The starting design is a 63-residue minibinder that lays two helices against loops of its target, a lipid/polyisoprenoid-binding YceI-like domain-containing protein from Psychroflexus.

Target sequence: MKRKVINSLLVLSLIATAASCKSDKKTETSDVKETRETSSLASTYNVNLEQSKINWIGSKPAEQHKGQISLSESRLSVNEGELQGGDITIDMKTINVLDLEGQEKEDLENHLKGYANGKEDHFFNVNKYPEANFEITGVEHKEGQTLLSGNLTLKETSKNITFPVQVSMNEADDSLILTSKDIVLDRTEWGIKFMSKSFVENLGDKFIDDQMKIAFDLKAYKAE

Starting binder: NNGSSGEDEEEEFRFFIKNLTSLIKSFLKKLAEAIENGASEEEIQEIFEDFLERLEVILRMFQ

Predicted complex (target, then binder):
Amino acid sequence: MKRKVINSLLVLSLIATAASCKSDKKTETSDVKETRETSSLASTYNVNLEQSKINWIGSKPAEQHKGQISLSESRLSVNEGELQGGDITIDMKTINVLDLEGQEKEDLENHLKGYANGKEDHFFNVNKYPEANFEITGVEHKEGQTLLSGNLTLKETSKNITFPVQVSMNEADDSLILTSKDIVLDRTEWGIKFMSKSFVENLGDKFIDDQMKIAFDLKAYKAE
Amino acid sequence: NNGSSGEDEEEEFRFFIKNLTSLIKSFLKKLAEAIENGASEEEIQEIFEDFLERLEVILRMFQ
């Protein structure tokens, strides 16, 4: 056997082995996409704000924090039993930390919202950007999954993301449930770079993971 | 945030200086190597733009 062939096989084997290492997979992002035109026959579903939320998880090396964010006026379009589109508005003023209490909870919420003086842009700067938005651009069925695509706008940046969802409709009460599993996003793609080791070399154990997780948990009802 | 202790402020300042110094050293090294290797104007511009982006991140952390 030639030495070059052996070395090439060893390198390919090492690459394949490294490629099979498991971690939560980041959702692929792209530039914004155009929305579909809504059929004139489509029904509007209004998202129920009390029954709907965005769940989130943020991580450091030694700890996680989790919480919820409420929605504001949001709509879905359905045609012939199929979700076609929608516009989901996320009320960033409602960022709520669930794993902390008292002053620690208030301090983290204020930091995330940018209410602490001099720290407005560490994360979401809610006074400048009170709303985030998810604008549905497509729904597709692939390999037994329903894939939802949309333009996610956080702060000044919009990116198209695609992720699996479950959509359930109940004709008895004209309701629709839209849920996702955890959607793994790289916050730095939306310019949220505070304590990111992708941009700062000497953070030690003080870094905040670039990956954040969000999940949709929506309940909507057909408009009259 | 009122009443940062003097010890906390000193630690933040050292952390800021350490990261800023590292960034400047890395930038100057990359720039010198690029010039020595005959890098194009586009390659040099990319090095400068990356430096500015990283500098902004550090500055916003420690305002």

On binder helix 1, Glu11 forms a salt bridge with target Lys206, and Phe15 rests against target Met195, Asn202, Leu203 and Lys206. Binder Lys18, Asn19 and Ser22 line the target stretch from Val200 to Asn202. On helix 2, Glu53, Arg54 and Val57 surround target Phe199, Ile58 meets target Val200, Arg60 reaches target Asp121 and His122, and Met61 lies against target Phe194 and Met195. Throughout, residues numbered above 63 belong to the target.

All structures and binding effects here come from computation and would have to be checked by experiment. Each step is compared with the current lead, initially the starting design.

Problem: What does p.Phe15Met + p.Ser26Asp + p.Met61Leu do to binding?

Solution: The variant is predicted to bind worse, and it cannot be placed reliably on the target. Two hydrophobic contact residues change shape while an acid appears near target Glu201. Poorer packing or charge repulsion could contribute, but the effects cannot be separated.

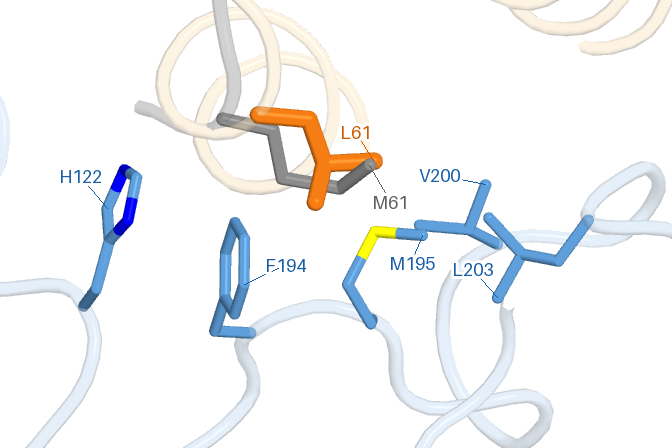
Binder p.Met61Leu is shown with the old side chain in gray, the new one in orange, and target His122, Phe194, Met195, Val200 and Leu203 in blue. Dashes in these pictures mark polar contacts in a single prediction; only those that persist from model to model count as bonds in the text.

Problem: How does p.Arg60Gly fare?

Solution: Predicted binding is about the same. The salt bridge to target Asp121 disappears, the backbone hydrogen bond to His122 survives, and binder Met61 gains contact with Val200. The salt bridge therefore seems dispensable. The starting design remains the current lead.

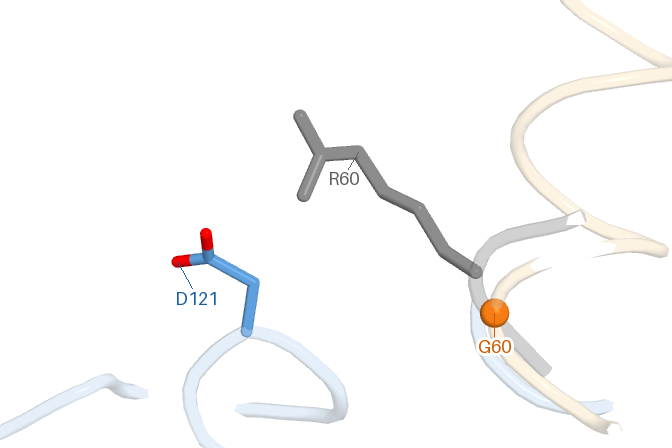
Binder p.Arg60Gly appears beside target Asp121.

Problem: What follows from p.Glu53Trp?

Solution: This mutation is predicted to impair binding. Glu53 pairs with target Lys193 and leans on Phe199. Tryptophan cannot supply that charge and may be too bulky, although its own contacts are uncertain.

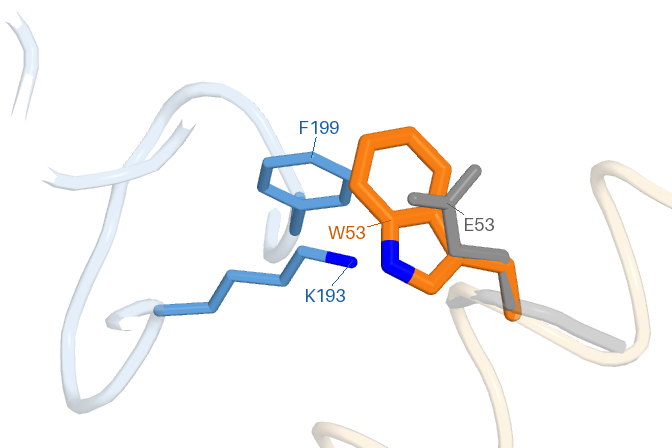
Binder p.Glu53Trp is overlaid on the earlier pose, near target Lys193 and Phe199.

Problem: What is the effect of p.Asn19Asp?

Solution: The design is predicted to bind more weakly, with no dependable bound arrangement. Asn19 touches target Val200 and hydrogen-bonds to the backbone of Asn202. Aspartate has a similar shape, but its charge probably sits poorly beside hydrophobic Val200 and acidic Glu201.

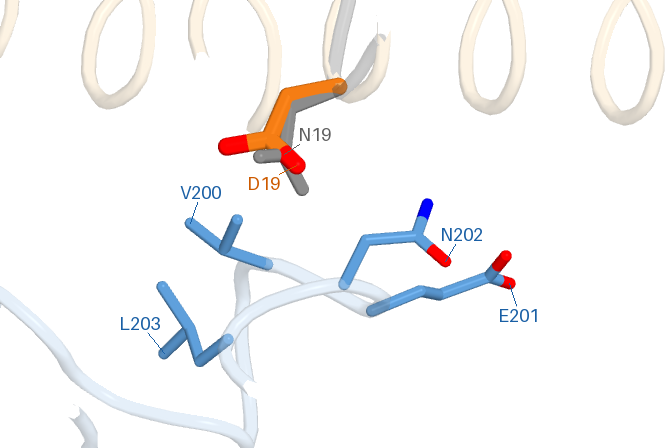
Binder p.Asn19Asp is laid onto the earlier pose beside target Val200, Glu201, Asn202 and Leu203.

Problem: How does p.Arg60Met compare?

Solution: It is predicted to bind better. Methionine gives up the salt bridge to target Asp121, keeps the backbone hydrogen bond to His122, and adds packing against His122 and Phe194. A flexible nonpolar chain plausibly suits these ring-bearing neighbors. This variant becomes the current lead.

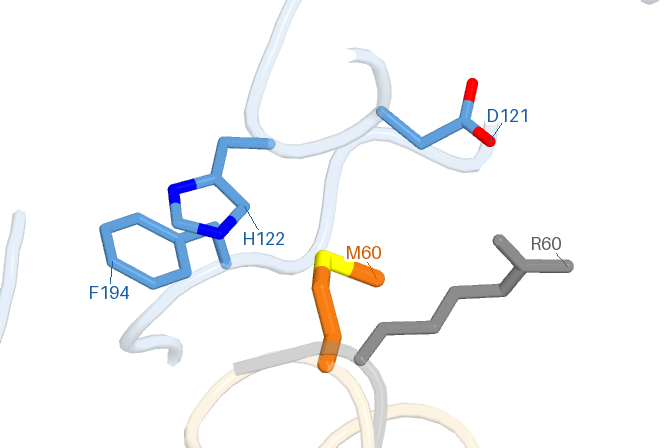
Binder p.Arg60Met is drawn with target Asp121, His122 and Phe194.

Problem: With Met60 in place, what does p.Arg54Trp do?

Solution: The variant is predicted to bind far worse. Arg54 hydrogen-bonds to the backbone of target Ser198 and lies along Phe199. A rigid indole probably cannot reproduce that combination of reach and bonding, though the model gives no trustworthy placement.

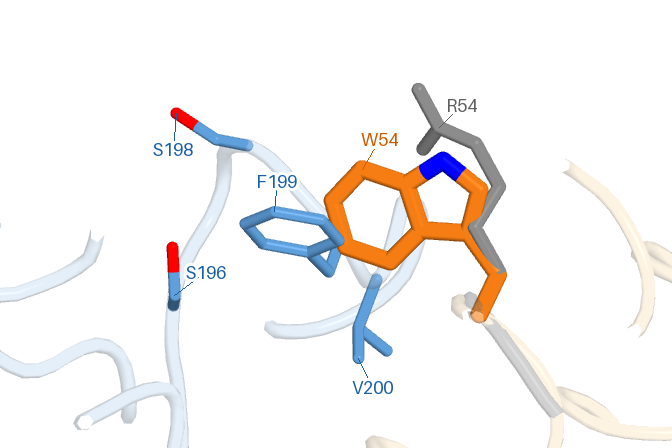
Binder p.Arg54Trp is superimposed on the earlier pose with target Ser196, Ser198, Phe199 and Val200.

Problem: What comes of p.Ser26Thr?

Solution: Predicted binding is essentially unchanged. Ser26 has no consistent target contact in the current lead, and the slightly larger threonine only grazes Glu201. The mutation is not kept at this step.

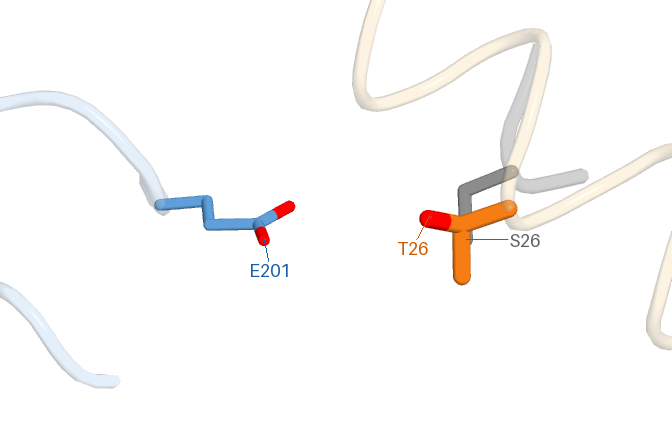
Binder p.Ser26Thr appears next to target Glu201.

Problem: How does binding respond to p.Ser22Lys?

Solution: The mutation is predicted to impair binding. Ser22 hydrogen-bonds to target Glu201 and Asn202, whereas lysine merely brushes Asn202. A short hydroxyl seems to fit this spacing better than a long cation, even with an acid nearby.

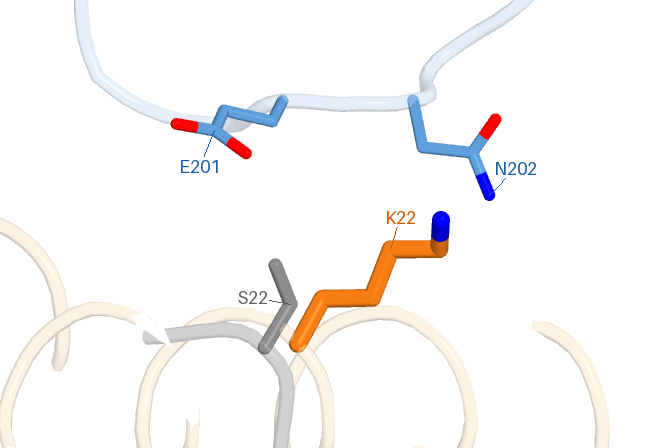
Binder p.Ser22Lys is shown with target Glu201 and Asn202.

Problem: What happens with p.Ile58Arg?

Solution: It is predicted to bind about as well as the current lead, which stays. Arginine retains contact with target Val200 and adds a hydrogen bond to the Phe199 backbone, while binder Asn19 gains one to the Glu201 backbone. However, binder Phe15, Lys18 and Asn19 each lose some packing, so gains and losses may cancel.

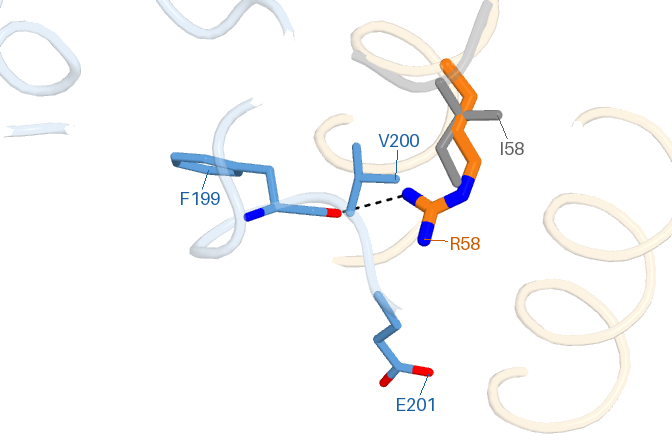
Binder p.Ile58Arg is drawn beside target Phe199, Val200 and Glu201.

Problem: How does p.Met61Tyr fare?

Solution: This design is predicted to bind more weakly. Met61 nestles among target Phe194, Met195, Val200 and Leu203. Tyrosine's position is unresolved, but its stiff ring and polar tip may fit this hydrophobic cluster poorly.

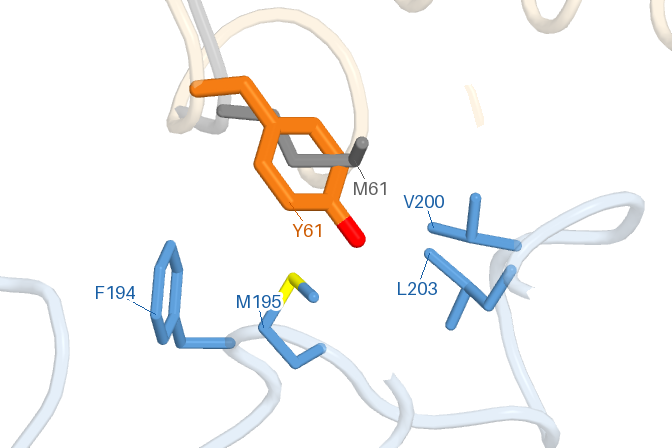
Binder p.Met61Tyr appears among target Phe194, Met195, Val200 and Leu203.

Problem: What does p.Lys18Thr do to binding?

Solution: The prediction hardly moves. Threonine rests against target Asn202 as lysine does, and binder Asn19 picks up a further hydrogen bond to that residue. Lysine's charge appears unnecessary here. The current lead is retained.

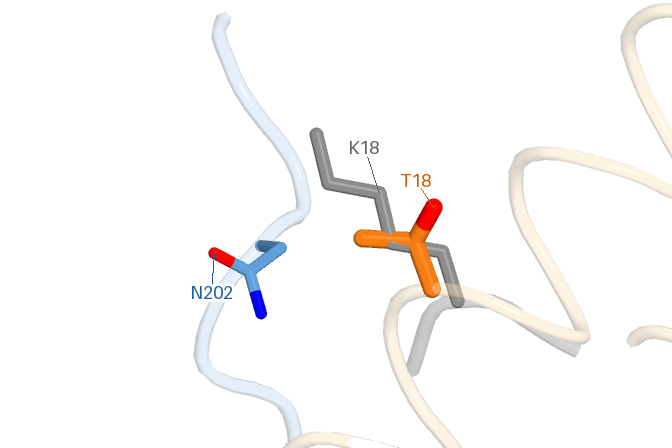
Binder p.Lys18Thr is shown against target Asn202.

Problem: What follows from p.Phe15Thr + p.Arg54Lys + p.Val57Tyr?

Solution: Together they are predicted to impair binding greatly, and no reliable complex emerges. Threonine offers less surface to target Leu203 and Lys206, lysine may miss arginine's bond to Ser198, and tyrosine may crowd valine's place among Lys193, Phe199 and Val200. Any of these could be responsible.

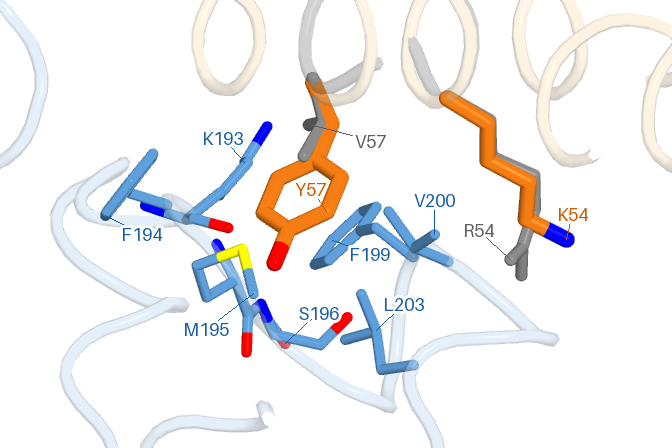
Binder p.Arg54Lys + p.Val57Tyr is overlaid on the earlier pose, with target residues including Lys193, Phe194, Phe199 and Val200.

Problem: What is the effect of p.Lys18Val?

Solution: Predicted binding stays level, so the current lead stands. Valine preserves the contact with target Asn202. Since lysine, threonine and valine all manage this, the position seems tolerant.

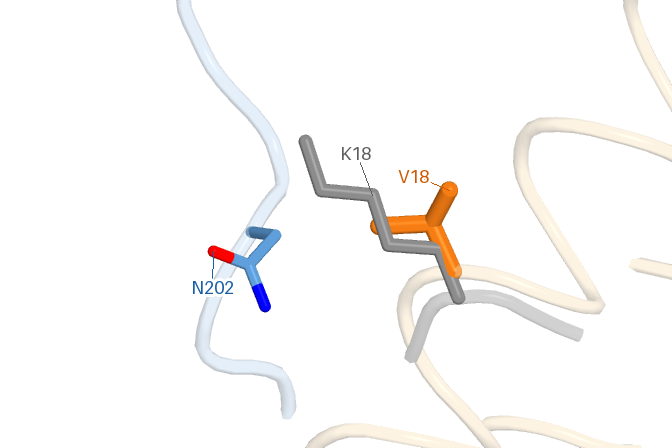
Binder p.Lys18Val appears beside target Asn202.

Problem: How does p.Asn19Trp + p.Met61Ile + p.Gln63Leu compare?

Solution: It is predicted to bind far more weakly, and its placement is uncertain. Tryptophan may overfill Asn19's space by target Val200 and Asn202, and branched isoleucine may not reach into Met61's hydrophobic cluster. Gln63 only skims target Gly118, but no mutation can be singled out.

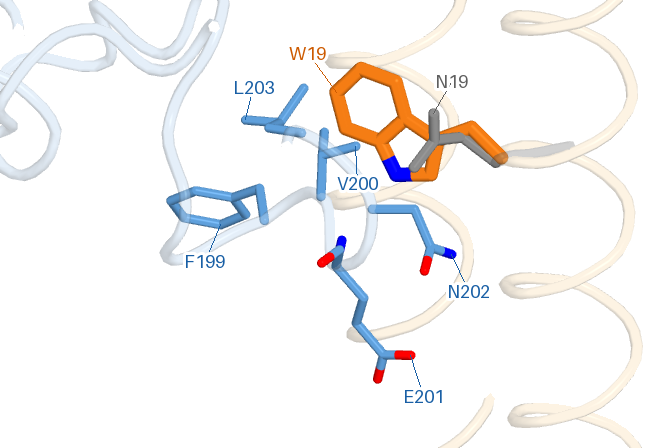
Binder p.Asn19Trp is laid onto the earlier pose alongside target Phe199 through Leu203.

Problem: What comes of p.Ser4Met + p.Phe15Leu + p.Ser26Thr?

Solution: The combination is predicted to improve binding, and all three mutations enter the current lead. The contacts do not readily explain why. Position 4 has no steady target contact before or after, Leu15 touches Asn202 and Lys206 more lightly than Phe15, and Thr26 just reaches Glu201. Binder Asn19 does gain a hydrogen bond to Asn202. With p.Ser26Thr neutral alone and the others not isolated, credit goes to the set.

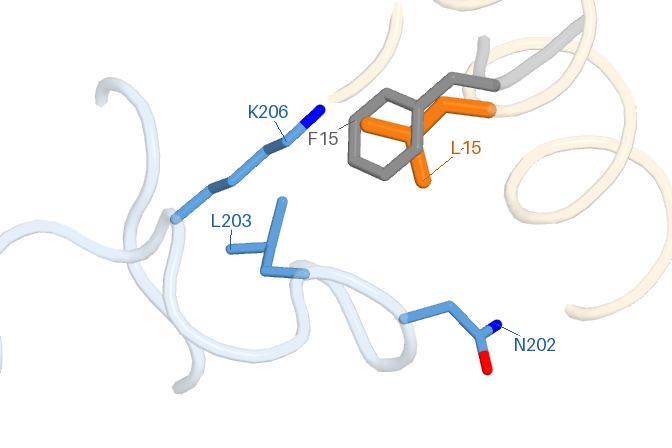
Binder p.Phe15Leu is drawn with target Asn202, Leu203 and Lys206.

Problem: What happens with p.Lys18Ala + p.Val57Ile + p.Met61Gly?

Solution: The variant is predicted to bind much worse, without a well-defined position on the target. Glycine removes the side chain that meets target Met195, Val200 and Leu203, and may loosen the helix. That is a plausible cause, but trimming Lys18 and enlarging Val57 could also matter.

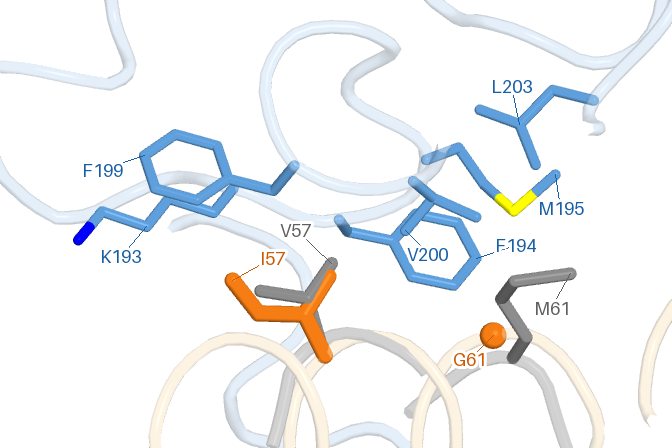
Binder p.Val57Ile + p.Met61Gly is shown with target Lys193, Phe194, Met195, Phe199, Val200 and Leu203.

Problem: How does binding respond to p.Asn19Val?

Solution: The design is predicted to bind far more tightly and becomes the current lead. Valine gives up asparagine's hydrogen bonds to target Asn202 but stays against Val200. Binder Leu15 now packs against Lys206, and Thr26 contacts and hydrogen-bonds to Glu201, while Ser22 loses its bond to that residue. A compact nonpolar group probably matches Val200 better and lets helix 1 settle differently.

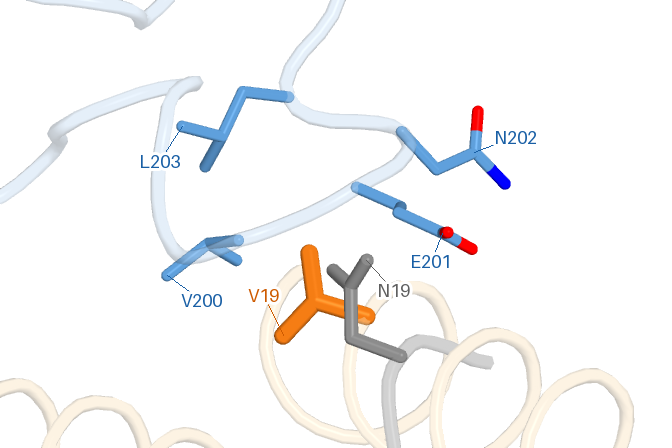
Binder p.Asn19Val appears with target Val200, Glu201, Asn202 and Leu203.

Problem: What does p.Glu11Arg + p.Thr26Ser + p.Arg54Gln do?

Solution: These mutations are predicted to impair binding. Arg11 loses glutamate's salt bridge to target Lys206. Ser26 keeps the hydrogen bond to Glu201 without threonine's packing, and Gln54 stays against Phe199 but lacks arginine's bonds to the backbone of Ser198 and Phe199. The cost may be shared among these losses.

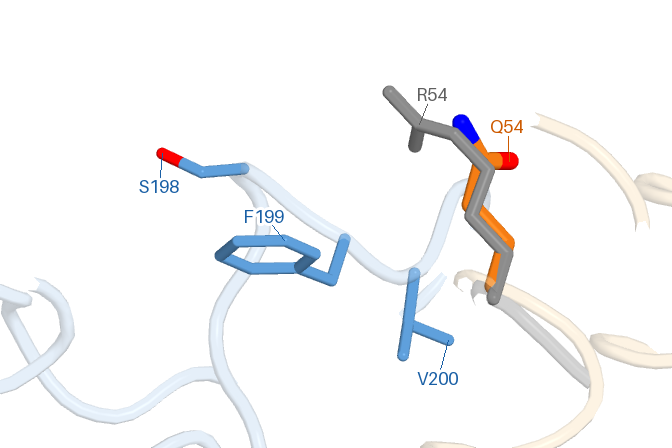
Binder p.Arg54Gln is drawn beside target Ser198, Phe199 and Val200.

The best design overall carries p.Ser4Met + p.Phe15Leu + p.Asn19Val + p.Ser26Thr + p.Arg60Met. It is predicted to bind far better than the starting design, and its interface is modelled with confidence.

Final binder: NNGMSGEDEEEEFRLFIKVLTSLIKTFLKKLAEAIENGASEEEIQEIFEDFLERLEVILMMFQ

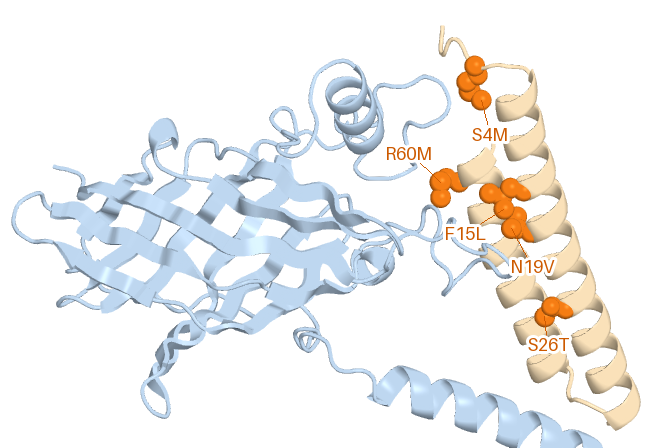
The whole final complex shows the target in pale blue and the binder in pale orange, with side chains that differ from the start as orange spheres.

Against this target, the predictions favor moderately sized nonpolar side chains facing the hydrophobic loop residues. Binder Val19 and Ile58 meet target Val200, and Val57 sits among Lys193, Phe199 and Val200. Flexible methionines suit position 60, beside target His122 and Phe194, and position 61, beside Phe194, Met195 and Val200. Leu15 is supported only as part of a combination.

Around that core, the predictions favor well-placed polar groups: acids at binder positions 11 and 53 for target Lys206 and Lys193, arginine at 54 for the backbone of Ser198 and Phe199, and small hydroxyl residues at 22 and 26 for Asn202 and Glu201. The evidence is less direct at 11 and 26. Position 18 accepts several side chains, and 58 tolerates arginine.

The predictions argue against large aromatics at binder positions 53, 54 and 61, a negative charge at 19, and lysine at 22. They also caution against preserving every polar contact, since positions 19 and 60 both fare better in the models with a suitably sized hydrophobic side chain.